Computed effects of successive mutations in an antibody Fv directed at a plant TF-B3 domain

The target was a TF-B3 domain-containing protein from Malpighiales, possibly one domain of a longer chain; B3 domains are plant DNA-binding modules.
Target sequence: MEQHLFTKLLSQTDTSHRLTIPVANLGDFDIPSGQHAINIEATDTTEQQWTFTLSIRRNNNPNPRPVFNGQWIRFVREKGLRAGDRIVFSRQQTEGDGVQYRIRAEREIFNIWVNVQ
Starting binder, heavy chain (HC) and light chain (LC) variable domains: VH: EVQLQESGPSLVKPSQTLSLTCSVTGDSITRQLWSWIRKFPGNKLEYMGYISRRGKAFYHPSLKSRISITRDTSKNQHYLQLSSVTTEDTATYYCANKSGEYWGEGTLVTVSA VL: DIVLTQSPATLSVTPGDSVSLSCRASQSVGNLLHWYQQKSHESPRLLIKYATQRLSGIPSRFSGSGSGTDFTLSINSVETEDFGMYFCQQTFGSTRTFGGGTKLEIK

The predicted pose of the binder on its target:
């Protein structure tokens, strides 16, 4: 069963630098105590796997925002994403002991969100 | 514990198709991504491609016209086919999981007339 | 393609020496850089993933550092079993590429 984690409407900064993700969803990732970053493997709708680096920046900010780096900007470029598009990030329990993350990109066309492959 | 073993002919003639099998024990091949890597004389490594959990393959662009990676889930095996080989394809061929944590022993394939 | 340049090509040392192996990427790969060891007649062995993360069972004398374009594998007090080839690999790009390797050999 696929569990939705978050949907993010992409800003211009999200498509040029890094993806800021909702702080409320940070707890859905298993970040070991004392670590500032982990690498997340996510599979897109074409079955291609991407590695995103989830990092938490402290830069003297008492409320730091988590971001995806790593292959994020390559994902944006290869999918042709732009501000106003959105991504849907989810987690899938696989049979046995596996869990995997999934990502899909969507674009609004005539008031309908369609998959961007 | 996951174990991988390559098998196939050690000698292939130019223009023929190189065909190798990777047999996996200790896990189902549907639970991981599996890749092929080759090592040329002179210690140069080349990542050839991988196959997804649902059986879709992704290839190095320079090999795309002549490579095929497939699988048989009932035998828990995945396969490499490389067509139109030349002596430049002489290498040790490895199968591995995509993260690189498990590797087969490797098999030397020589392409020679 | 992202080119990884490893230096030096050969490093001759005495057991007990501490050494550093360099890997430089032609463009930033973030932390998506991994280190392998390959001894004669053996398969590659993953030592360090994501620039700094040592795999379970790898001795603590191995450590990785760096990010972006410049990466280092350090071996503190080389042991006789450490001699062999070392390769870096990047997984940021559309093609996953390896460096040309550094041969660690006995002096």
């Amino acid at each position: 069963m696929e569990q939705h984690l978050f949907t993010k409407l992409l800003s211009q900064t999200d498509t040029s630098h890094r993806l800021t993700i909702p702080v409320a969803n940070l707890g859905d990732f298993d970040i070991p105590s004392g670590q500032h970053a982990i690498n997340i493997e996510a599979t897109d709708t074409t079955e291609q796997q991407w590695t995103f680096t989830l990092s938490i920046r402290r830069n003297n900010n008492p409320n730091p925002r988590p971001v995806f780096n790593g292959q994020w900007i390559r994902f944006v470029r290869e999918k042709g994403l732009r501000a106003g598009d959105r991504i849907v990030f989810s987690r899938q329990q696989t049979e046995g002991d596996g869990v995997q993350y999934r990502i899909r990109a969507e674009r609004e066309i005539f008031n309908i969100w369609v998959n961007v492959q | 514990e996951v174990q991988l073993q390559e098998s196939g002919p050690s000698l292939v003639k130019p223009s023929q198709t190189l065909s190798l099998t990777c047999s996996v024990t200790g896990d189902s091949i549907t639970r991981q991504l599996w890749s092929w890597i080759r090592k040329f004389p002179g210690n140069k490594l080349e990542y050839m491609g991988y196959i997804s959990r649902r059986g879709k393959a992704f290839y190095h662009p320079s090999l795309k016209s002549r490579i095929s990676i497939t699988r048989d889930t009932s035998k828990n095996q995945h396969y490499l086919q490389l067509s139109s080989v030349t002596t430049e394809d002489t290498a040790t061929y490895y199968c591995a999981n995509k993260s690189g944590e498990y590797w087969g022993e490797g098999t030397l394939v020589t392409v020679s007339a | 393609d992202i080119v990884l340049t490893q230096s030096p090509a050969t490093l001759s040392v005495t057991p007990g020496d501490s050494v550093s192996l360099s890997c430089r990427a032609s463009q930033s790969v973030g932390n998506l850089l991994h280190w392998y060891q390959q001894k004669s007649h053996e398969s590659p062995r993953l030592l360090i993933k994501y620039a700094t993360q040592r795999l379970s069972g790898i001795p603590s004398r191995f450590s990785g550092s760096g990010s972006g374009t410049d990466f280092t594998l350090s071996i503190n007090s080389v042991e006789t079993e450490d001699f062999g080839m070392y390769f870096c690999q990047q997984t940021f790009g559309s093609t996953r590429t390896f460096g040309g390797g550094t041969k660690l050999e006995i002096k």

Residues were numbered sequentially along each chain as shown. Both the structures and the shifts in binding described here came from computation; none was measured.

The modelled site was largely polar and lay mostly on strands and loops of the target. HC faced Glu47, Gln48 and Gln49, with Thr46 beside them. LC faced Asn39, Glu41, Thr51 and Thr53, together with the loop residues Gly70 and Gln71 and the helical Arg74. In each step, mutations were made in the best design so far, the parent sequence.

Step 1. The mutation was leucine in place of LC Tyr50, in CDR2. The tyrosine packed against the target's Asn39 and hydrogen-bonded to its Glu41. Versus the parent sequence, the leucine variant was predicted to bind far worse, and the parent was kept. The model found no reliable placement for the variant, so no new contacts could be read. Leucine cannot hydrogen-bond through its side chain, which probably left Glu41 unsatisfied.

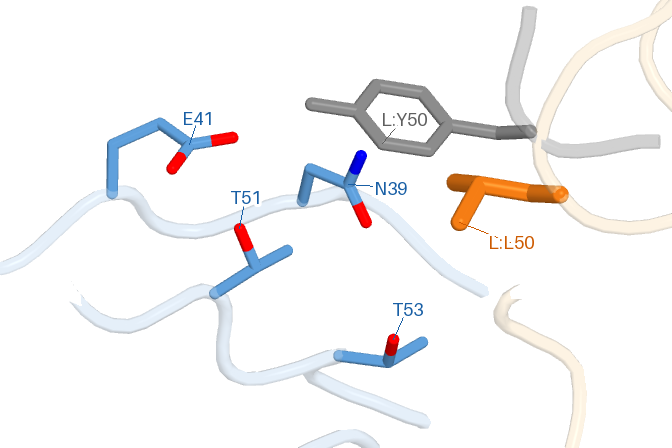
Close-up of leucine in place of LC Tyr50, with the old side chain in gray, the new one in orange and target residues Asn39, Glu41, Thr51 and Thr53 in blue. The close-ups each come from a single predicted structure, whose polar contacts are dashed; the discussion ignores those that don't recur across predictions.

Step 2. The mutation was proline in place of HC Arg53, in CDR2. The arginine made only marginal contact with the target's Thr43, Gln49 and Gln100. The change appeared, by prediction, to have next to no effect on binding, and the parent sequence was retained. Proline made no lasting contact with the target. Little was there to lose, which probably explains the result.

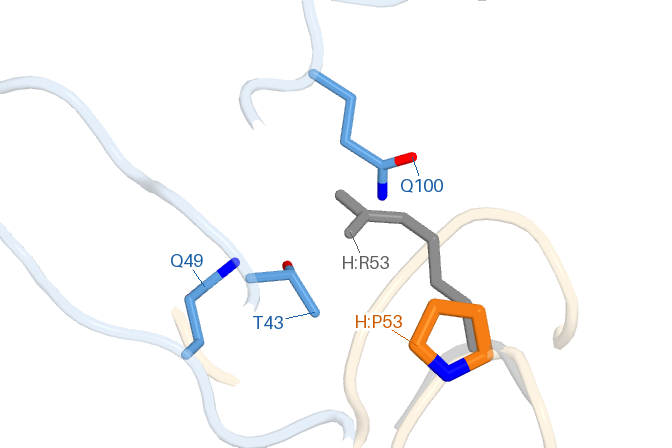
Close-up of proline in place of HC Arg53, with target residues Thr43, Gln49 and Gln100.

Step 3. Two mutations were combined: asparagine in place of LC Leu32 (CDR1) and leucine in place of LC Phe92 (CDR3). Leu32 packed on the target's Thr51, Gly70 and Gln71. Phe92 packed on Gly70, Gln71 and Arg74, and its backbone hydrogen-bonded to the last two. The binder bearing both mutations was predicted to stick to the target far worse than the parent sequence, which stayed in place. No trustworthy pose emerged. A polar residue at 32 and the loss of an aromatic ring at 92 may both have hurt; the pair cannot be separated.

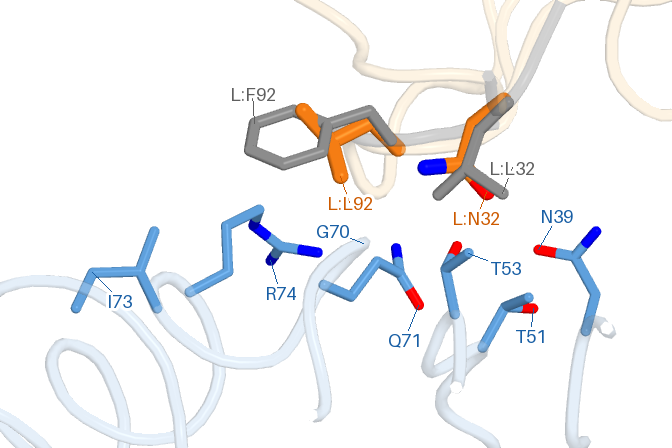
Close-up of leucine in place of LC Phe92 and asparagine in place of LC Leu32, the variant laid onto the earlier design's pose, with target residues Asn39, Thr51, Thr53, Gly70, Gln71, Ile73 and Arg74.

Step 4. Isoleucine replaced LC Leu32, and leucine replaced LC Gly93 in CDR3. Leu32 had the contacts given in step 3, while Gly93 only grazed the target's Gln71 and Arg74. With both mutations present, the binder's hold on the target was predicted to loosen greatly, so the parent sequence was unchanged. The model again gave no dependable pose. Isoleucine is as greasy as leucine, so a loss of hydrophobicity does not explain the result; the bulk added at Gly93 is one possible cause.

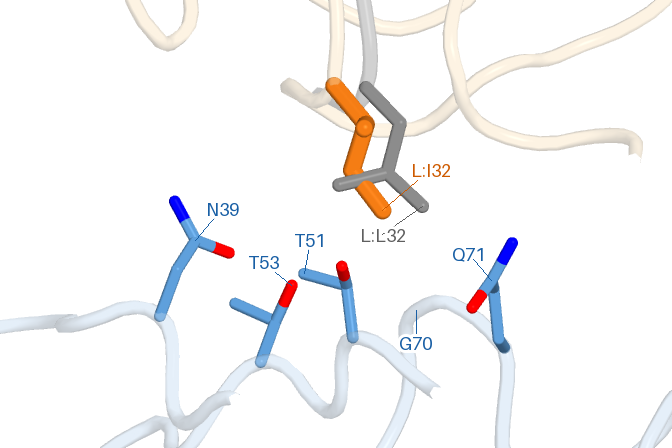
Close-up of isoleucine in place of LC Leu32, with target residues Asn39, Thr51, Thr53, Gly70 and Gln71.

Step 5. Leucine replaced both HC Phe58 (CDR2) and LC Tyr50. Phe58 packed on the target's Glu47 and Gln48; Tyr50 contacted Asn39 and Glu41. With these mutations made, the binder was expected to bind the target much worse, and the parent sequence was kept. No new contacts could be assigned with confidence. The LC change had been just as damaging alone, so the share of the Phe58 mutation remained unknown.

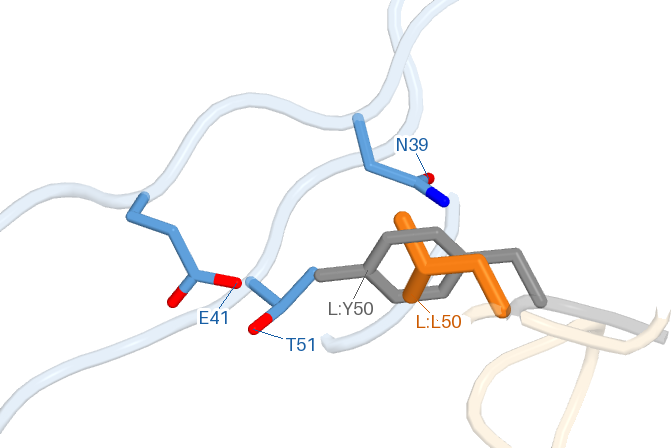
Close-up of leucine in place of LC Tyr50, with target residues Asn39, Glu41 and Thr51.

Step 6. Aspartate replaced LC Gly30 (CDR1), and tyrosine replaced LC Phe92. Gly30 had no lasting contact with the target; Phe92 packed on Gly70, Gln71 and Arg74. The double variant's affinity probably rose above that of the parent sequence, by prediction, and it became the new parent. The Asp30 side chain hydrogen-bonded to the backbone of Gly70 and packed on that residue. Tyr92 kept the contacts of Phe92, and LC Asn31 gained a hydrogen bond to the target's Asn39. The new polar contact at 30 may have helped, but the two mutations were not tested apart.

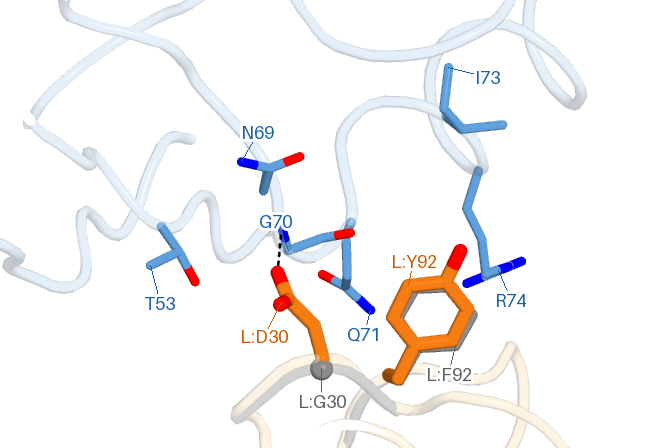
Close-up of tyrosine in place of LC Phe92 and aspartate in place of LC Gly30, with target residues Thr53, Asn69, Gly70, Gln71, Ile73 and Arg74.

Step 7. The mutation was threonine in place of HC Phe58, which packed on the target's Glu47 and Gln48. Versus the parent sequence, the threonine variant was predicted to bind worse and was not carried forward. Thr58 made no lasting contact, and the hydrogen bonds from HC Tyr50 and HC Lys98 to Gln49 also disappeared. Threonine is probably too small to replace the phenylalanine's packing surface.

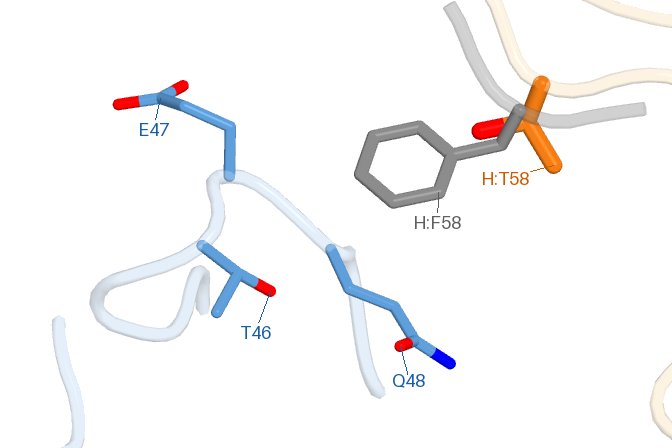
Close-up of threonine in place of HC Phe58, with target residues Thr46, Glu47 and Gln48.

Step 8. Leucine replaced LC Tyr50, and threonine replaced LC Ser94 in CDR3. In this parent sequence Tyr50 packed on Asn39 and Thr51 and hydrogen-bonded to Glu41; Ser94 lay at the fringe, near Arg74 and Glu78. The pair appeared, by prediction, to impair binding severely, and the parent was kept. The model offered no reliable pose. Loss of the tyrosine's polar contact is again the likely reason, since Ser94 had little contact to lose.

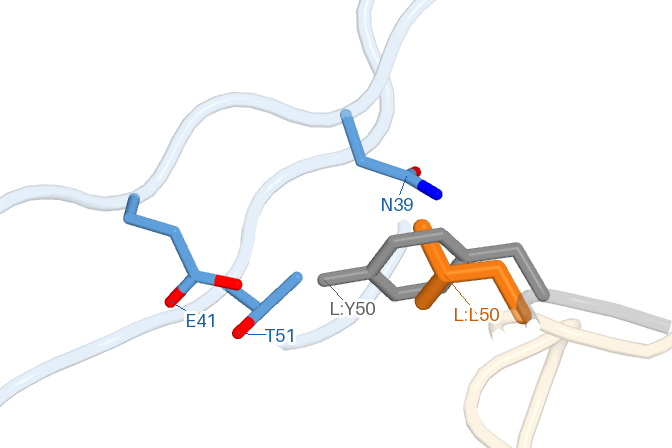
Close-up of leucine in place of LC Tyr50, with target residues Asn39, Glu41 and Thr51.

Step 9. Tyrosine replaced HC Arg54 (CDR2) and LC Thr91 (CDR3). Arg54 packed on the target's Glu47, and the backbone of Thr91 hydrogen-bonded to Gln71. The binder bearing both tyrosines was predicted to stick to the target far worse than the parent sequence, which was retained. No pose could be trusted. Removing a positive charge that faced the acidic Glu47 may have contributed, but the added bulk at 91 could have done so too.

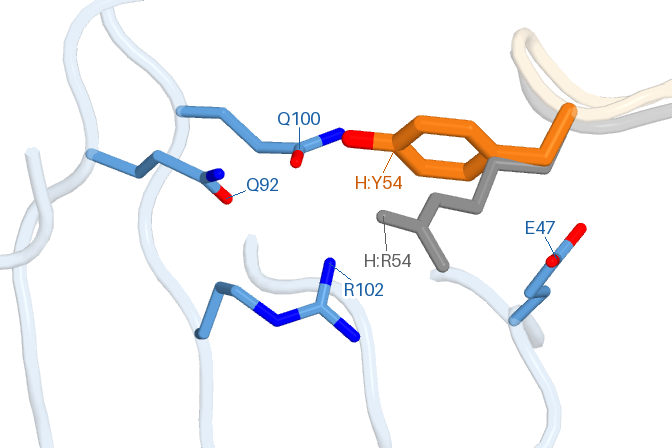
Close-up of tyrosine in place of HC Arg54, with target residues Glu47, Gln92, Gln100 and Arg102.

Step 10. Asparagine replaced LC Asp30, and leucine replaced LC Gly93. Asp30 hydrogen-bonded to the backbone of Gly70 and packed on it; the backbone of Gly93 hydrogen-bonded to Arg74. With both mutations in place, the binder's hold was predicted to loosen greatly, and the parent sequence stood. With no dependable pose, the contacts did not show which mutation was responsible.

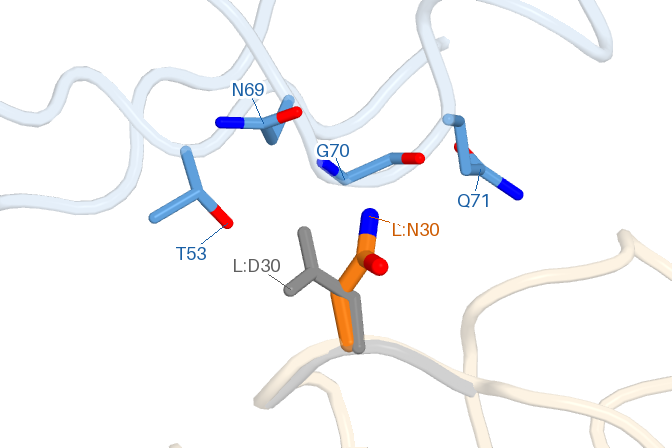
Close-up of asparagine in place of LC Asp30, the variant laid onto the earlier design's pose, with target residues Thr53, Asn69, Gly70 and Gln71.

Step 11. Histidine replaced HC Lys56 (CDR2), and threonine replaced HC Phe58. Lys56 hydrogen-bonded to the backbone of Thr46 and packed on Glu47; Phe58 packed on Glu47 and Gln48. With this pair, the binder was expected to bind the target worse, and the parent sequence was kept. His56 still packed on Glu47 but lost the bond to Thr46, Thr58 made no lasting contact, and HC Lys98 lost its bond to Gln49. The missing aromatic surface at 58 probably mattered, as it had when changed alone; any cost of the histidine was not isolated.

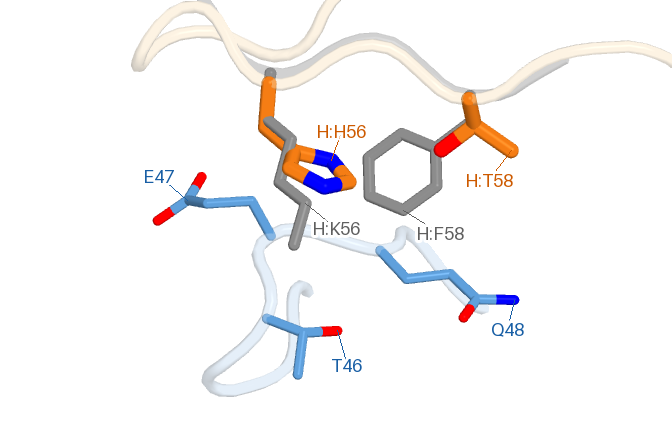
Close-up of histidine in place of HC Lys56 and threonine in place of HC Phe58, with target residues Thr46, Glu47 and Gln48.

Step 12. The mutation was threonine in place of LC Gly93, whose backbone hydrogen-bonded to the target's Arg74. The variant's affinity probably stayed about level with that of the parent sequence, by prediction, and the parent was retained. Thr93 only brushed Gln71 and Arg74, without the backbone bond. That bond therefore seemed to contribute little.

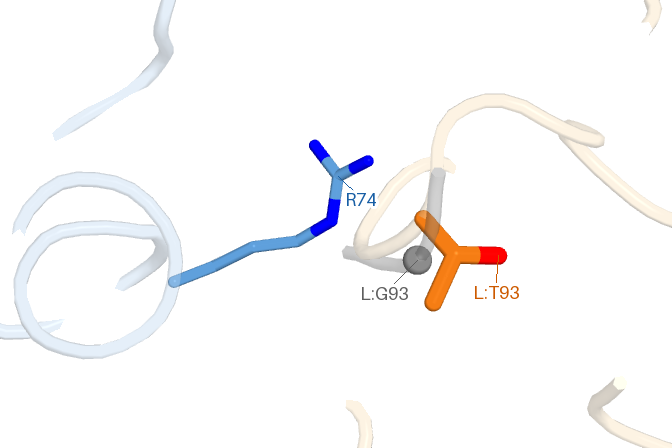
Close-up of threonine in place of LC Gly93, with target residue Arg74.

Step 13. Isoleucine replaced HC Leu33 (CDR1), and serine replaced LC Leu32. HC Leu33 packed on the target's Gln49; LC Leu32 packed on Thr51, Gly70 and Gln71. Versus the parent sequence, the double variant was predicted to bind far worse and was set aside. No reliable pose was found. Serine is smaller and more polar than leucine, a plausible cause, though the HC mutation was not tested separately.

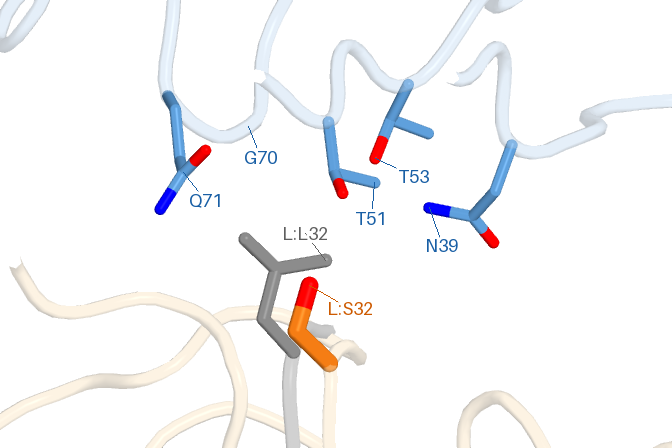
Close-up of serine in place of LC Leu32, with target residues Asn39, Thr51, Thr53, Gly70 and Gln71.

Step 14. Histidine replaced HC Ser52 (CDR2), and isoleucine replaced LC Tyr92. Ser52 made slight contact with the target's Glu47; Tyr92 packed on Gly70, Gln71 and Arg74, with backbone bonds to the last two. The pair appeared, by prediction, to impair binding, and the parent sequence was kept. His52 packed on Thr43 and Glu47. Ile92 kept its packing but lost the backbone bond to Arg74, and LC Leu32 no longer packed on Gly70. The gain on HC evidently did not offset the loss of an aromatic residue on LC, if that loss was the cause.

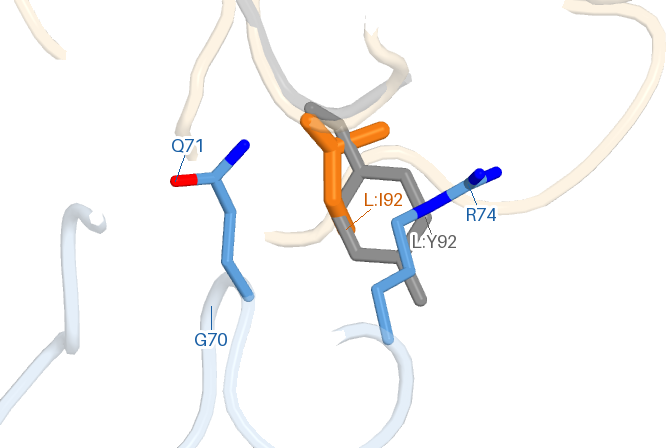
Close-up of isoleucine in place of LC Tyr92, with target residues Gly70, Gln71 and Arg74.

Step 15. Asparagine replaced HC Arg31 (CDR1), and alanine replaced LC Asn31 (CDR1). HC Arg31 lightly touched the target's Glu95 and Gly96; LC Asn31 hydrogen-bonded to Asn39 and Thr53. The binder bearing both mutations was predicted to stick to the target about as well as the parent sequence, which was retained. HC Asn31 still lightly touched Glu95, while LC Ala31 made no lasting contact. The LC hydrogen bonds seemed dispensable, unless the two mutations had offsetting effects.

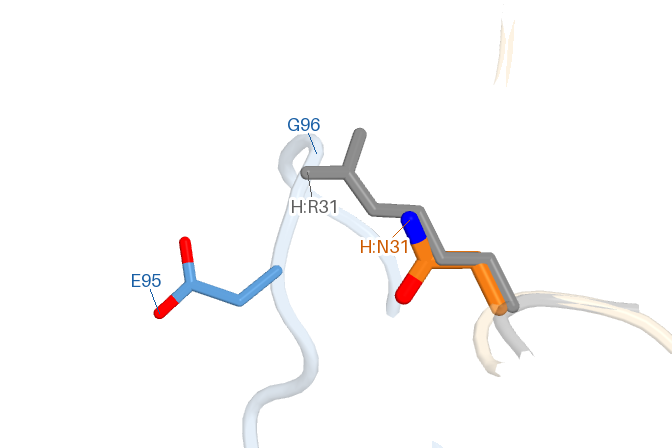
Close-up of asparagine in place of HC Arg31, with target residues Glu95 and Gly96.

Step 16. Tyrosine replaced HC Arg53, and arginine replaced LC Gly93. HC Arg53 barely met the target's Gln100; the backbone of LC Gly93 hydrogen-bonded to Arg74. With both mutations present, the binder's hold was predicted to loosen greatly, so the parent sequence remained. The model gave no dependable pose. A second arginine near the target's Arg74 may have brought like charges together, but the tyrosine was not ruled out.

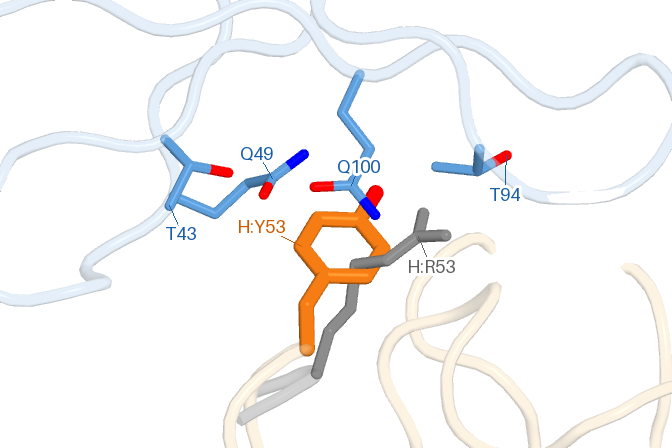
Close-up of tyrosine in place of HC Arg53, with target residues Thr43, Gln49, Thr94 and Gln100.

Step 17. The mutation was tyrosine in place of HC Lys98 (CDR3), which hydrogen-bonded to the target's Gln49. With this mutation made, the binder was expected to bind the target better, and the variant became the new parent sequence. Tyr98 packed on Gln49 in place of the hydrogen bond, and HC Tyr50 now packed on the same residue. The broad aromatic side chain probably covered Gln49 better than the lysine had.

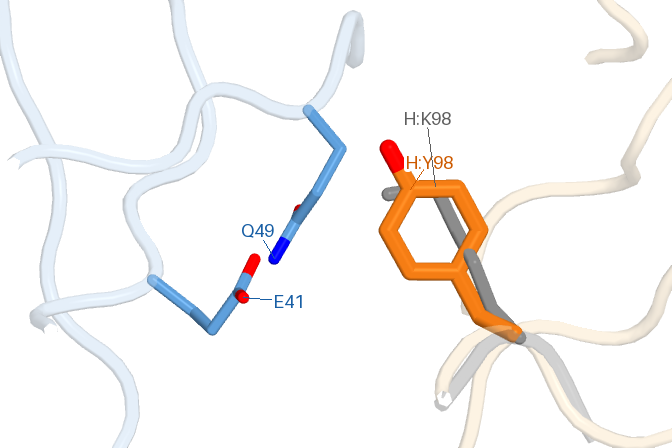
Close-up of tyrosine in place of HC Lys98, with target residues Glu41 and Gln49.

Step 18. Asparagine replaced HC Tyr50 (CDR2), and aspartate replaced LC Gly93. HC Tyr50 packed on Gln49 and hydrogen-bonded to its backbone; the backbone of LC Gly93 hydrogen-bonded to Arg74. The double variant's affinity probably sank far below that of the parent sequence, by prediction, and the parent was kept. HC Asn50 made no lasting contact, while LC Asp93 packed on Arg74. Loss of the tyrosine's aromatic surface is the likelier reason, though the pair was not separated.

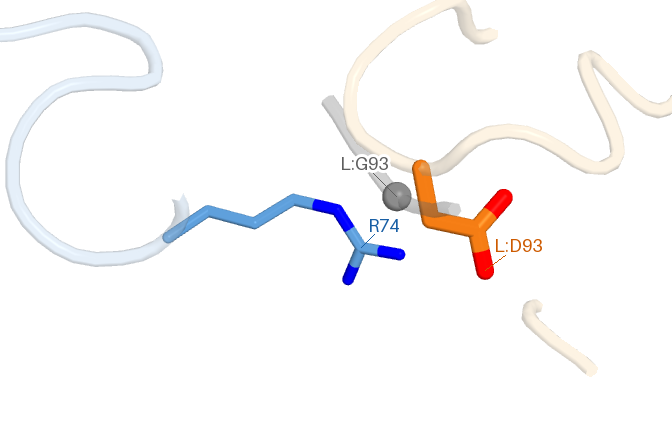
Close-up of aspartate in place of LC Gly93, with target residue Arg74.

The best design overall was therefore the one from step 17, predicted to bind far better than the starting binder. It carried LC Asp30, LC Tyr92 and HC Tyr98.
Final binder, heavy and light chain variable domains: VH: EVQLQESGPSLVKPSQTLSLTCSVTGDSITRQLWSWIRKFPGNKLEYMGYISRRGKAFYHPSLKSRISITRDTSKNQHYLQLSSVTTEDTATYYCANYSGEYWGEGTLVTVSA VL: DIVLTQSPATLSVTPGDSVSLSCRASQSVDNLLHWYQQKSHESPRLLIKYATQRLSGIPSRFSGSGSGTDFTLSINSVETEDFGMYFCQQTYGSTRTFGGGTKLEIK

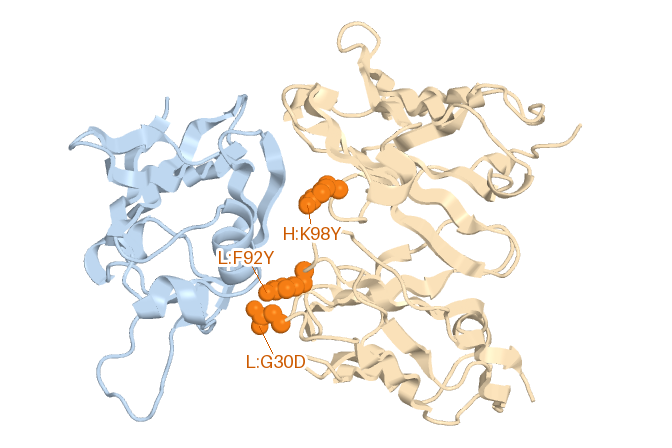
The whole final complex, with the target in pale blue, the binder in pale orange and the side chains that differ from the start as orange spheres.

Taken together, the predictions favored aromatic side chains around the polar strand residues of this target. LC Tyr50 was the clearest case: leucine there was strongly unfavorable alone and in both pairs, consistent with a need for a side chain that both packs on Asn39 and hydrogen-bonds to Glu41. On HC, a large aromatic residue was favored at 58 against Glu47 and Gln48, and tyrosine at 98 against Gln49. HC Tyr50 probably belongs with them, although it was changed only alongside LC Gly93.

On the loop side, the predictions favored leucine at LC 32 over asparagine, isoleucine or serine, and an aromatic residue at LC 92 over leucine or isoleucine. Every one of those tests included a second mutation, so both preferences are provisional. Aspartate at LC 30 was supported by its contact with Gly70, but it too was never tested alone. A positive residue at HC 54 suits the acidic Glu47, on similarly indirect evidence.

Some positions looked tolerant. HC Arg53 accepted proline, and LC Gly93 accepted threonine. Leucine, arginine and aspartate at LC 93 appeared only in pairs that were predicted to fare far worse, so larger or charged residues there are best treated with caution. Above all, the predictions advise against trading the central aromatic residues for small or purely aliphatic ones.